Scientist: The target is the glycine cleavage system H protein from Paenibacillus: MDIPQELLYTPNHEWVRVDGSRATIGLTDYAQMEIGMIVFAELPEEGEELQAGDFLGIMESVTAETDVFMPLSGTIVSTNRELVKNSHYINRFPYGSGWLIQIEMNKPEELEALWSAEKYAEVFEERL

The starting design is a nanobody: EVQLVESGGGLVQPGGSLTLSCAASGFTVSDATTAWYRQAPGKKRELVAGVSPSGKIKYMDSVKGRFTISRDNAKNSVYLQMNSLRAEDTAVYYCAAIFIGELYPTYWGQGTLVTVSS

Modelled complex:
């Protein structure tokens, strides 16, 4: 299981990459394995204002739909349009081309509640 | 201690109505996403409806127009109004609270049974 050290994590298997006032959000390698092959991803529109806990989107596999929730409050500045035709990027490249959204953070203090890579690994891996 | 207590389930005829209630304690209901899930025998638990801290609402497609979720902050409770009930709505209904950045991201109630039968 790949857990990049430079990212922040949630207990809901989301990763966050912080770049100044912006954050890029995606699903972890653990999440994509649990969901299975993703055939469709429903994501919010650019310009939408969302708060932590709001519905971010839906990951649809062959057998089920998985809801994804916002880890941070912010305005959607970019949605990964490659996922329209290449939703499997979430499975193959969860930390790269499989990113979901980029936001302008409204409440950067919310980052204090997120987990380090070590904390995430400790909770969800037996050997760290 | 976070607790969620569901009530309002029961036996109802097709086309009938029920109101489910979820009383929250140990947290302010508007601080988490509160959602109703259901599970029928032999099936996986599925999201029915949810309301986020900001008040955004989501329904599964099969219940849109029939079910209404609401949140009453003064009573620290969430409700599911179920109208035009069908046999396929028969399930145990669970209230859940989804937290972001908490050690335990989801808390579940014990469930309330809804049976839609003639």
């Amino acid at each position: 299981m790949d857990i990049p050290q430079e990212l922040l994590y949630t207990p809901n298997h989301e990763w966050v990459r912080v770049d100044g006032s912006r954050a890029t959000i995606g699903l972890t390698d653990y999440a994509q394995m649990e969901i299975g092959m993703i055939v469709f991803a429903e994501l919010p529109e650019e310009g939408e204002e969302l708060q932590a806990g709001d519905f971010l989107g839906i990951m649809e596999s062959v057998t089920a739909e998985t809801d994804v929730f916002m880890p941070l409050s912010g305005t959607i500045v970019s949605t990964n349009r490659e996922l329209v035709k290449n939703s499997h990027y979430i499975n193959r490249f969860p930390y790269g081309s499989g990113w979901l959204i980029q936001i302008e953070m409204n409440k950067p203090e919310e980052l204090e509640a997120l987990w380090s890579a070590e904390k995430y690994a400790e909770v969800f891996e037996e050997r760290l | 201690e976070v607790q969620l207590v569901e009530s309002g389930g029961g036996l109802v005829q097709p086309g009938g109505s029920l109101t489910l209630s979820c009383a929250a304690s140990g947290f302010t209901v508007s601080d988490a996403t509160t959602a109703w899930y259901r599970q029928a025998p032999g099936k996986k638990r599925e999201l029915v409806a949810g309301v986020s801290p900001s008040g955004k609402i989501k329904y599964m497609d099969s219940v849109k127009g029939r079910f209404t979720i609401s949140r009453d902050n003064a009573k620290n409770s969430v409700y599911l109004q179920m109208n035009s009930l069908r046999a396929e709505d028969t399930a145990v209904y669970y209230c859940a609270a989804i937290f972001i950045g908490e050690l335990y991201p989801t808390y579940w109630g014990q469930g309330t049974l809804v049976t839609v039968s003639s």

How does it sit on the target?

Colleague: Numbering sequentially along each chain, the binder's Thr33 in CDR1, Leu47 in the framework and Lys58 in CDR2 gather around target Phe55. Binder Ser52 and Ser54 hydrogen-bond to target Asp54, while CDR3 lies against target Pro11, Asn12, Phe69 and Pro71. All structures and changes in binding here are computed, not measured.

Scientist: What does Lys58Arg + Ile100Tyr do?

Colleague: It is predicted to weaken binding. In the parent sequence, Lys58 forms a salt bridge with target Asp67 and rests against target Phe55 and Ile58, while Ile100 in CDR3 meets target Pro71. Arginine keeps the charge, and tyrosine may be too bulky, but the variant cannot be placed reliably, so neither can be blamed.

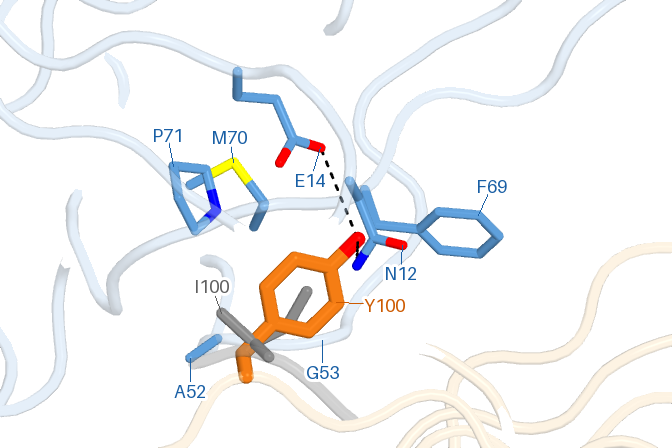
Binder Ile100Tyr near target Phe69 and Pro71, with the old side chain gray, the new one orange and target residues blue. The close-ups each come from a single predicted structure, whose polar contacts are dashed; the text follows the consensus of the predictions, so the two can differ.

Scientist: How about Thr33Val + Pro105Leu?

Colleague: Predicted affinity falls. Binder Thr33 hydrogen-bonds to the backbone of target Gly53 and touches target Phe55 and Phe69. Valine has a similar shape but lacks the hydroxyl for that bond. In CDR3, leucine replaces a rigid proline lying against target Pro11 and Asn12. Either could matter, and the new contacts are uncertain.

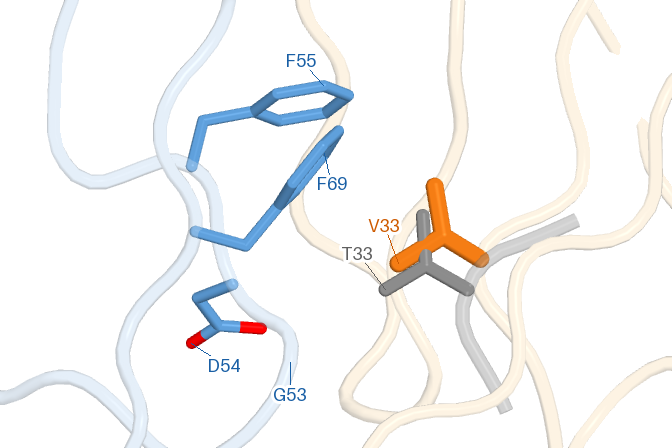
Binder Thr33Val beside target Gly53, Phe55 and Phe69.

Scientist: And Leu103Trp + Pro105Leu?

Colleague: This variant is predicted to bind worse. Leu103 in CDR3 has no lasting target contact to lose, whereas Pro105 does. Pro105Leu appears in both this variant and the previous one, which suggests the proline helps shape the loop, but it never changes alone and there is no dependable structure to check.

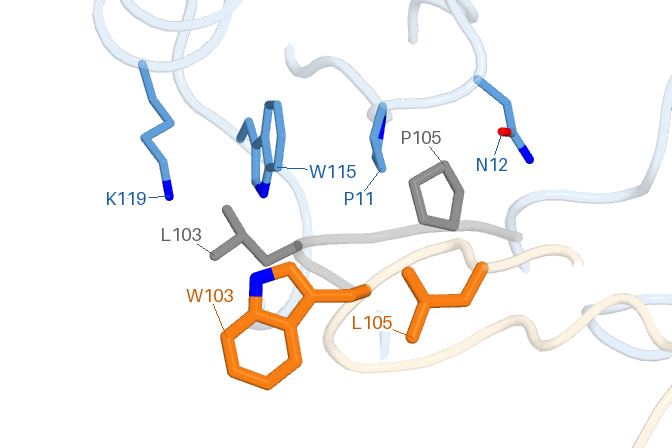
Binder Leu103Trp + Pro105Leu with target Pro11, Asn12 and Trp115.

Scientist: What happens with Thr33Val + Ile100Phe?

Colleague: Predicted affinity falls sharply. The binder again loses the hydroxyl that reaches target Gly53, and an aromatic ring replaces the isoleucine beside target Pro71. A missing hydrogen bond plus crowding is plausible, though how this variant would sit is unclear.

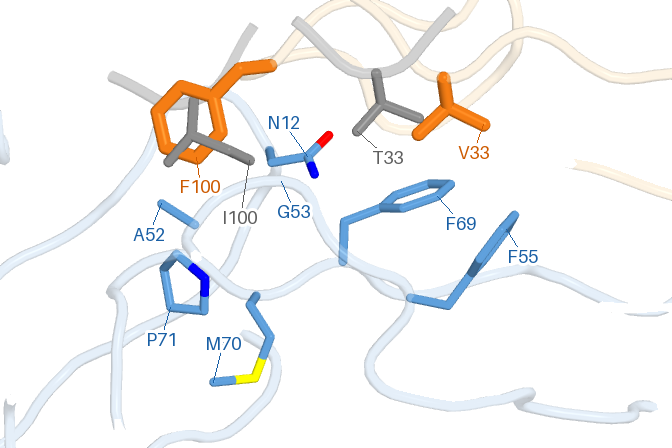
Binder Thr33Val + Ile100Phe near target Gly53, Phe69 and Pro71.

Scientist: What about Gly101Asp + Pro105Ser?

Colleague: That is expected to hurt badly. Gly101 in CDR3 only grazes target Pro11, Ala113 and Trp115. Aspartate would bring a charge to that largely nonpolar patch, while serine gives up the proline ring against target Pro11 and Asn12. Without a trustworthy placement, both explanations remain inferences.

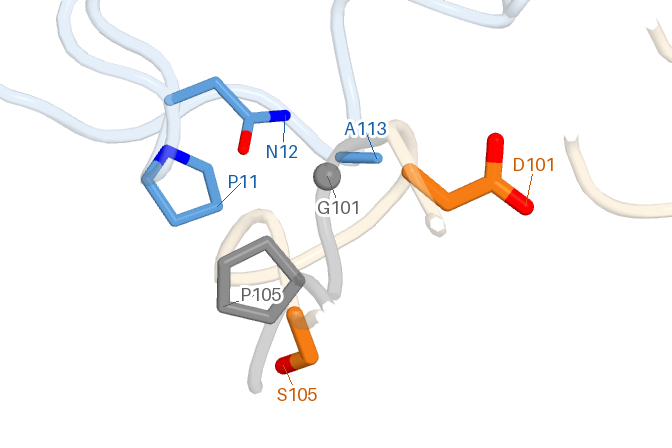
Binder Gly101Asp + Pro105Ser laid onto the parent's pose, near target Pro11, Asn12 and Ala113.

Scientist: In CDR2, how does Ser52Thr + Ile57Thr fare?

Colleague: It is predicted to diminish binding greatly. Binder Ser52 sits against target Asp54 and hydrogen-bonds to it. Threonine keeps the hydroxyl, but its extra methyl may not fit. Binder Ile57 makes no consistent target contact, so any effect there may come through loop shape. The new arrangement is unresolved.

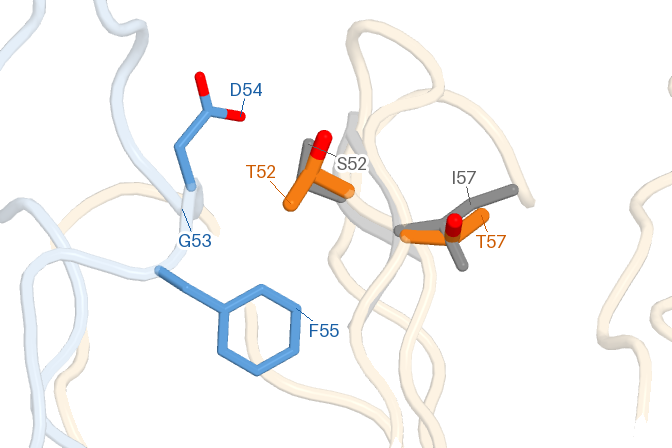
Binder Ser52Thr + Ile57Thr overlaid on the parent's pose, beside target Gly53, Asp54 and Phe55.

Scientist: And Ser52Thr + Leu103Ala?

Colleague: It is predicted to bind worse. Again no reliable complex emerges. Since binder Leu103 has no steady hold on the target, suspicion returns to threonine crowding target Asp54, although the pair doesn't isolate it. The starting design remains the parent sequence.

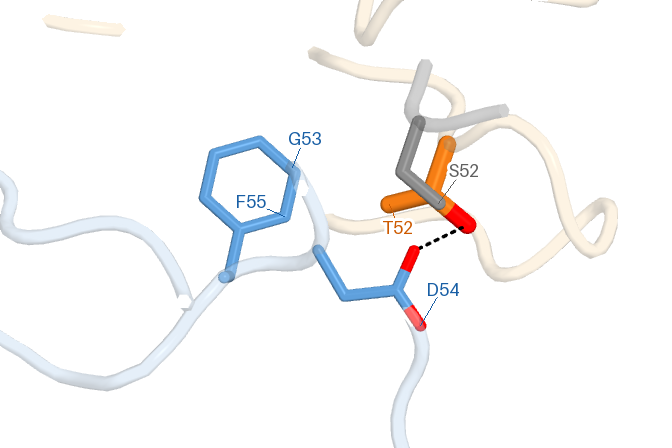
Binder Ser52Thr next to target Gly53, Asp54 and Phe55.

Scientist: What comes of Lys58Arg + Gly101Tyr?

Colleague: It is predicted to boost binding greatly, and becomes the parent sequence. Where glycine hardly reached the target, Tyr101 hydrogen-bonds to the backbone of target Pro71 and lies against target Ala113 and Leu114. Arg58 stays on target Phe55, but the salt bridge moves from target Asp67 to Glu42.

Elsewhere, binder Tyr37 picks up a hydrogen bond to target Asp67 and Ile100 gains contact with target Ala52 and Phe69, while binder Pro53 and Pro105 leave target Gly53 and Pro11, respectively. Filling the space at 101 with a hydrogen-bonding ring is an appealing explanation, but the credit belongs to the pair.

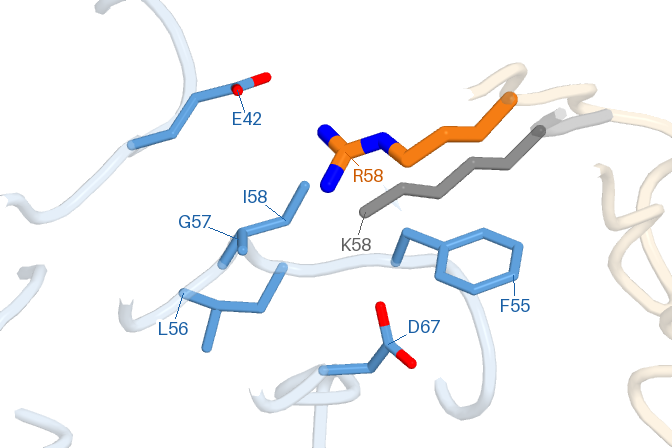
Binder Lys58Arg among target Glu42, Phe55, Ile58 and Asp67.

Scientist: What does Lys56Tyr + Glu102Gly do from there?

Colleague: Predicted affinity rises, and both substitutions carry forward. In CDR2, Tyr56 keeps lysine's contacts with target Leu50 and Asp54 and adds target Phe55, so the ring may cover that patch better. In CDR3, Glu102 only brushed target Pro11, and glycine only brushes target Trp115; removing the side chain may let the loop settle. Binder Pro53 regains target Gly53 and the Phe99 backbone bonds to target Asn12, while Leu103 loses a contact with target Phe124.

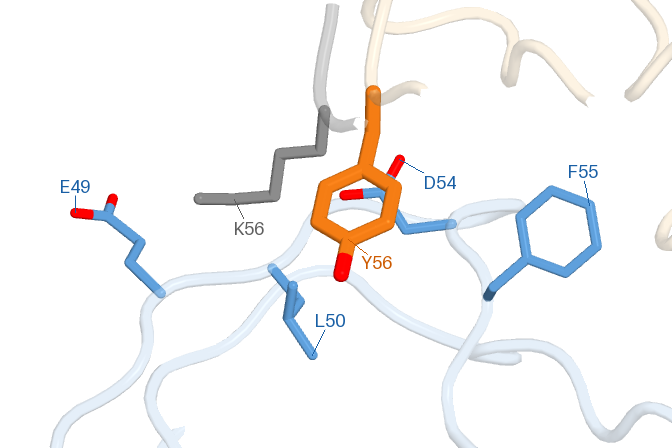
Binder Lys56Tyr beside target Leu50, Asp54 and Phe55.

Scientist: How about Tyr56Lys + Tyr101His?

Colleague: Predicted binding is about the same, so the parent sequence stays. Lys56 gives up target Phe55 but hydrogen-bonds to the backbone of target Glu49. His101 keeps the bond to target Pro71 and the contact with Ala113, trading target Ala52 and Leu114 for Glu110. Binder Lys44 also gains a bond to target Thr63. The substitutions could each be neutral or could offset one another.

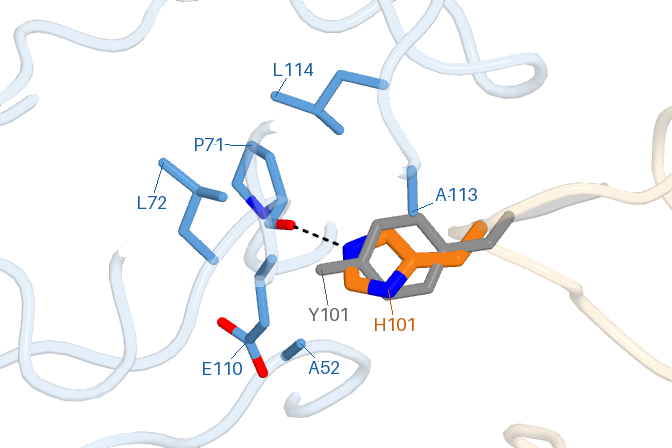
Binder Tyr101His near target Pro71, Glu110, Ala113 and Leu114.

Scientist: And Gly102Met + Leu103Trp?

Colleague: That variant is predicted to bind far worse. Yet Trp103 lies against target Pro11, Trp115, Val123 and Phe124, where leucine merely skimmed Pro11, and the binder's Tyr101 backbone gains a bond to target Trp115. Met102, like glycine, makes only glancing contact. The contacts don't explain the loss; perhaps the bulkier residues strain the loop.

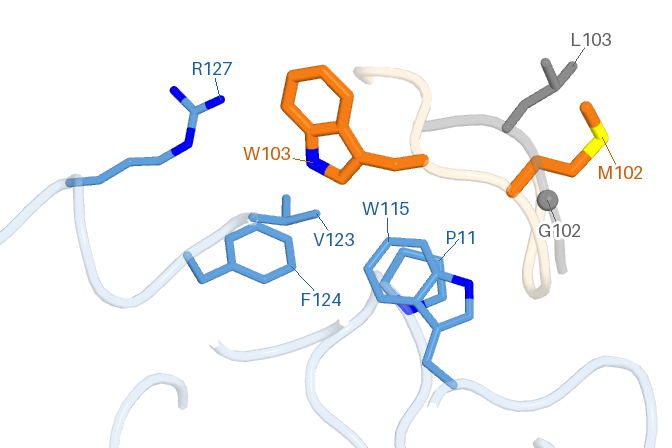
Binder Gly102Met + Leu103Trp with target Pro11, Trp115, Val123 and Phe124.

Scientist: What about Ile98Val + Tyr101Val?

Colleague: It is predicted to weaken binding severely. In CDR3, Val98 still meets target Phe69, as isoleucine did. Val101 retains only target Ala113, losing Ala52, Leu114 and the hydrogen bond to Pro71. Valine seems too short there and has no polar tip, though shortening position 98 may contribute too.

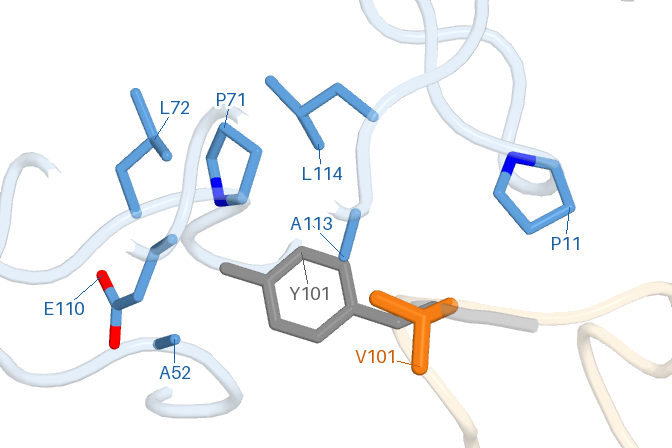
Binder Tyr101Val near target Ala52, Pro71, Ala113 and Leu114.

Scientist: How does Tyr101His + Leu103Ser fare?

Colleague: It is expected to help, and becomes the parent sequence. Histidine again preserves the bond to target Pro71 and sits against target Glu110 and Ala113. Ser103 scarcely reaches target Trp115, replacing a leucine that scarcely reached target Pro11. The binder's Gly102 backbone now bonds to target Trp115, Ile98 meets target Asn12 and Ile100 meets target Thr10, although Phe99 loses its backbone bond to Asn12. A small polar residue may suit the loosely engaged position 103, but its share can't be separated from histidine's.

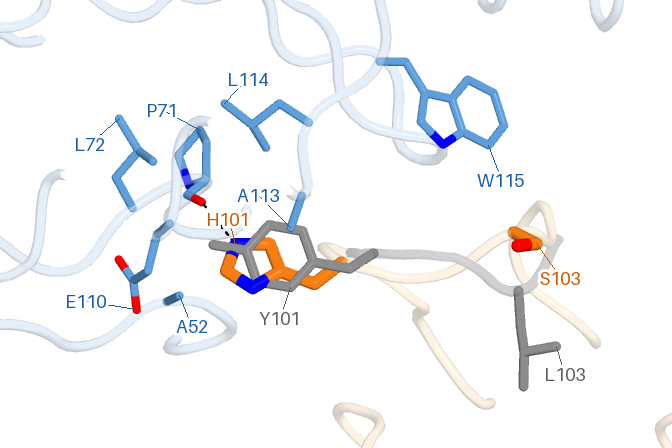
Binder Tyr101His + Leu103Ser with target Pro71, Glu110, Ala113 and Trp115.

Scientist: What happens with Gly50Ile + Arg58Glu?

Colleague: Predicted affinity falls steeply. Binder Arg58 pairs with target Glu42 and rests against target Phe55 and Ile58, so glutamate would set one negative charge near another. Gly50 in CDR2 just touches target Phe55, where isoleucine may lack room. Repulsion and crowding are both plausible, but the variant's placement is too uncertain to tell.

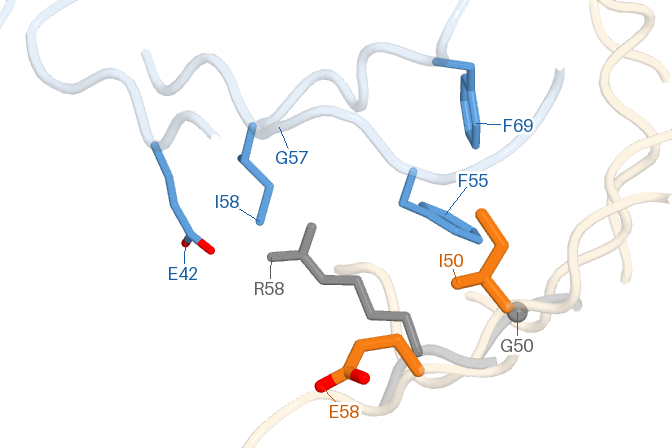
Binder Gly50Ile + Arg58Glu laid onto the parent's pose, near target Glu42, Phe55 and Ile58.

Scientist: And Arg58Lys + Tyr104Gln?

Colleague: It is predicted to strengthen binding, and both substitutions are kept. Lys58 stays against target Phe55 but loses target Ile58 and the salt bridge to Glu42. Gln104 in CDR3, like tyrosine, only grazes target Pro11 and Trp115, while binder Pro105 gains target Val123. These contacts don't clearly explain the gain, but they suggest the salt bridge is dispensable.

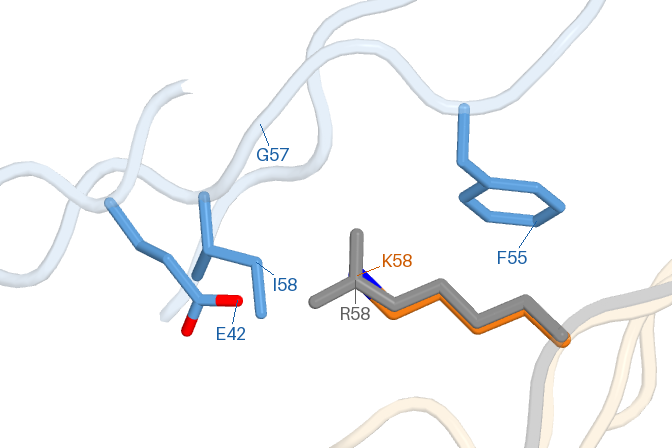
Binder Arg58Lys beside target Glu42, Phe55 and Ile58.

Scientist: Which design comes out best overall?

Colleague: That variant, which is predicted to bind far better than the start. It carries Lys56Tyr + Gly101His + Glu102Gly + Leu103Ser + Tyr104Gln, with position 58 back at lysine: EVQLVESGGGLVQPGGSLTLSCAASGFTVSDATTAWYRQAPGKKRELVAGVSPSGYIKYMDSVKGRFTISRDNAKNSVYLQMNSLRAEDTAVYYCAAIFIHGSQPTYWGQGTLVTVSS

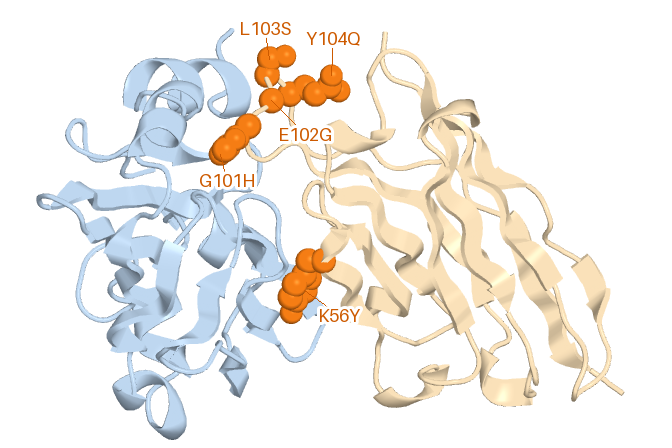
The whole final complex, with the target pale blue, the binder pale orange and side chains that differ from the start as orange spheres.

Scientist: So what does this target want from a binder?

Colleague: Around target Gly53, Asp54 and Phe55, the predictions favor small hydroxyl residues at binder positions 33, 52 and 54, supported by Leu47, tyrosine or lysine at 56, and a long, positive side chain at 58. Framework Tyr37 and Lys44 add polar links to target Asp67 and Glu60. In CDR3, they favor isoleucines at 98 and 100 against target Phe69, and a ring at 101, histidine or tyrosine, that can hydrogen-bond to the backbone of target Pro71. Beyond that come glycine at 102, modest polar residues at 103 and 104, and proline at 105.

Because the substitutions come in pairs, the warnings are provisional. The predictions disfavor valine at 33, threonine at 52, aromatics at 100, valine at 101, acids at 58 or 101, replacing Pro105, and added bulk at 50, 102 or 103, even when it makes more contact.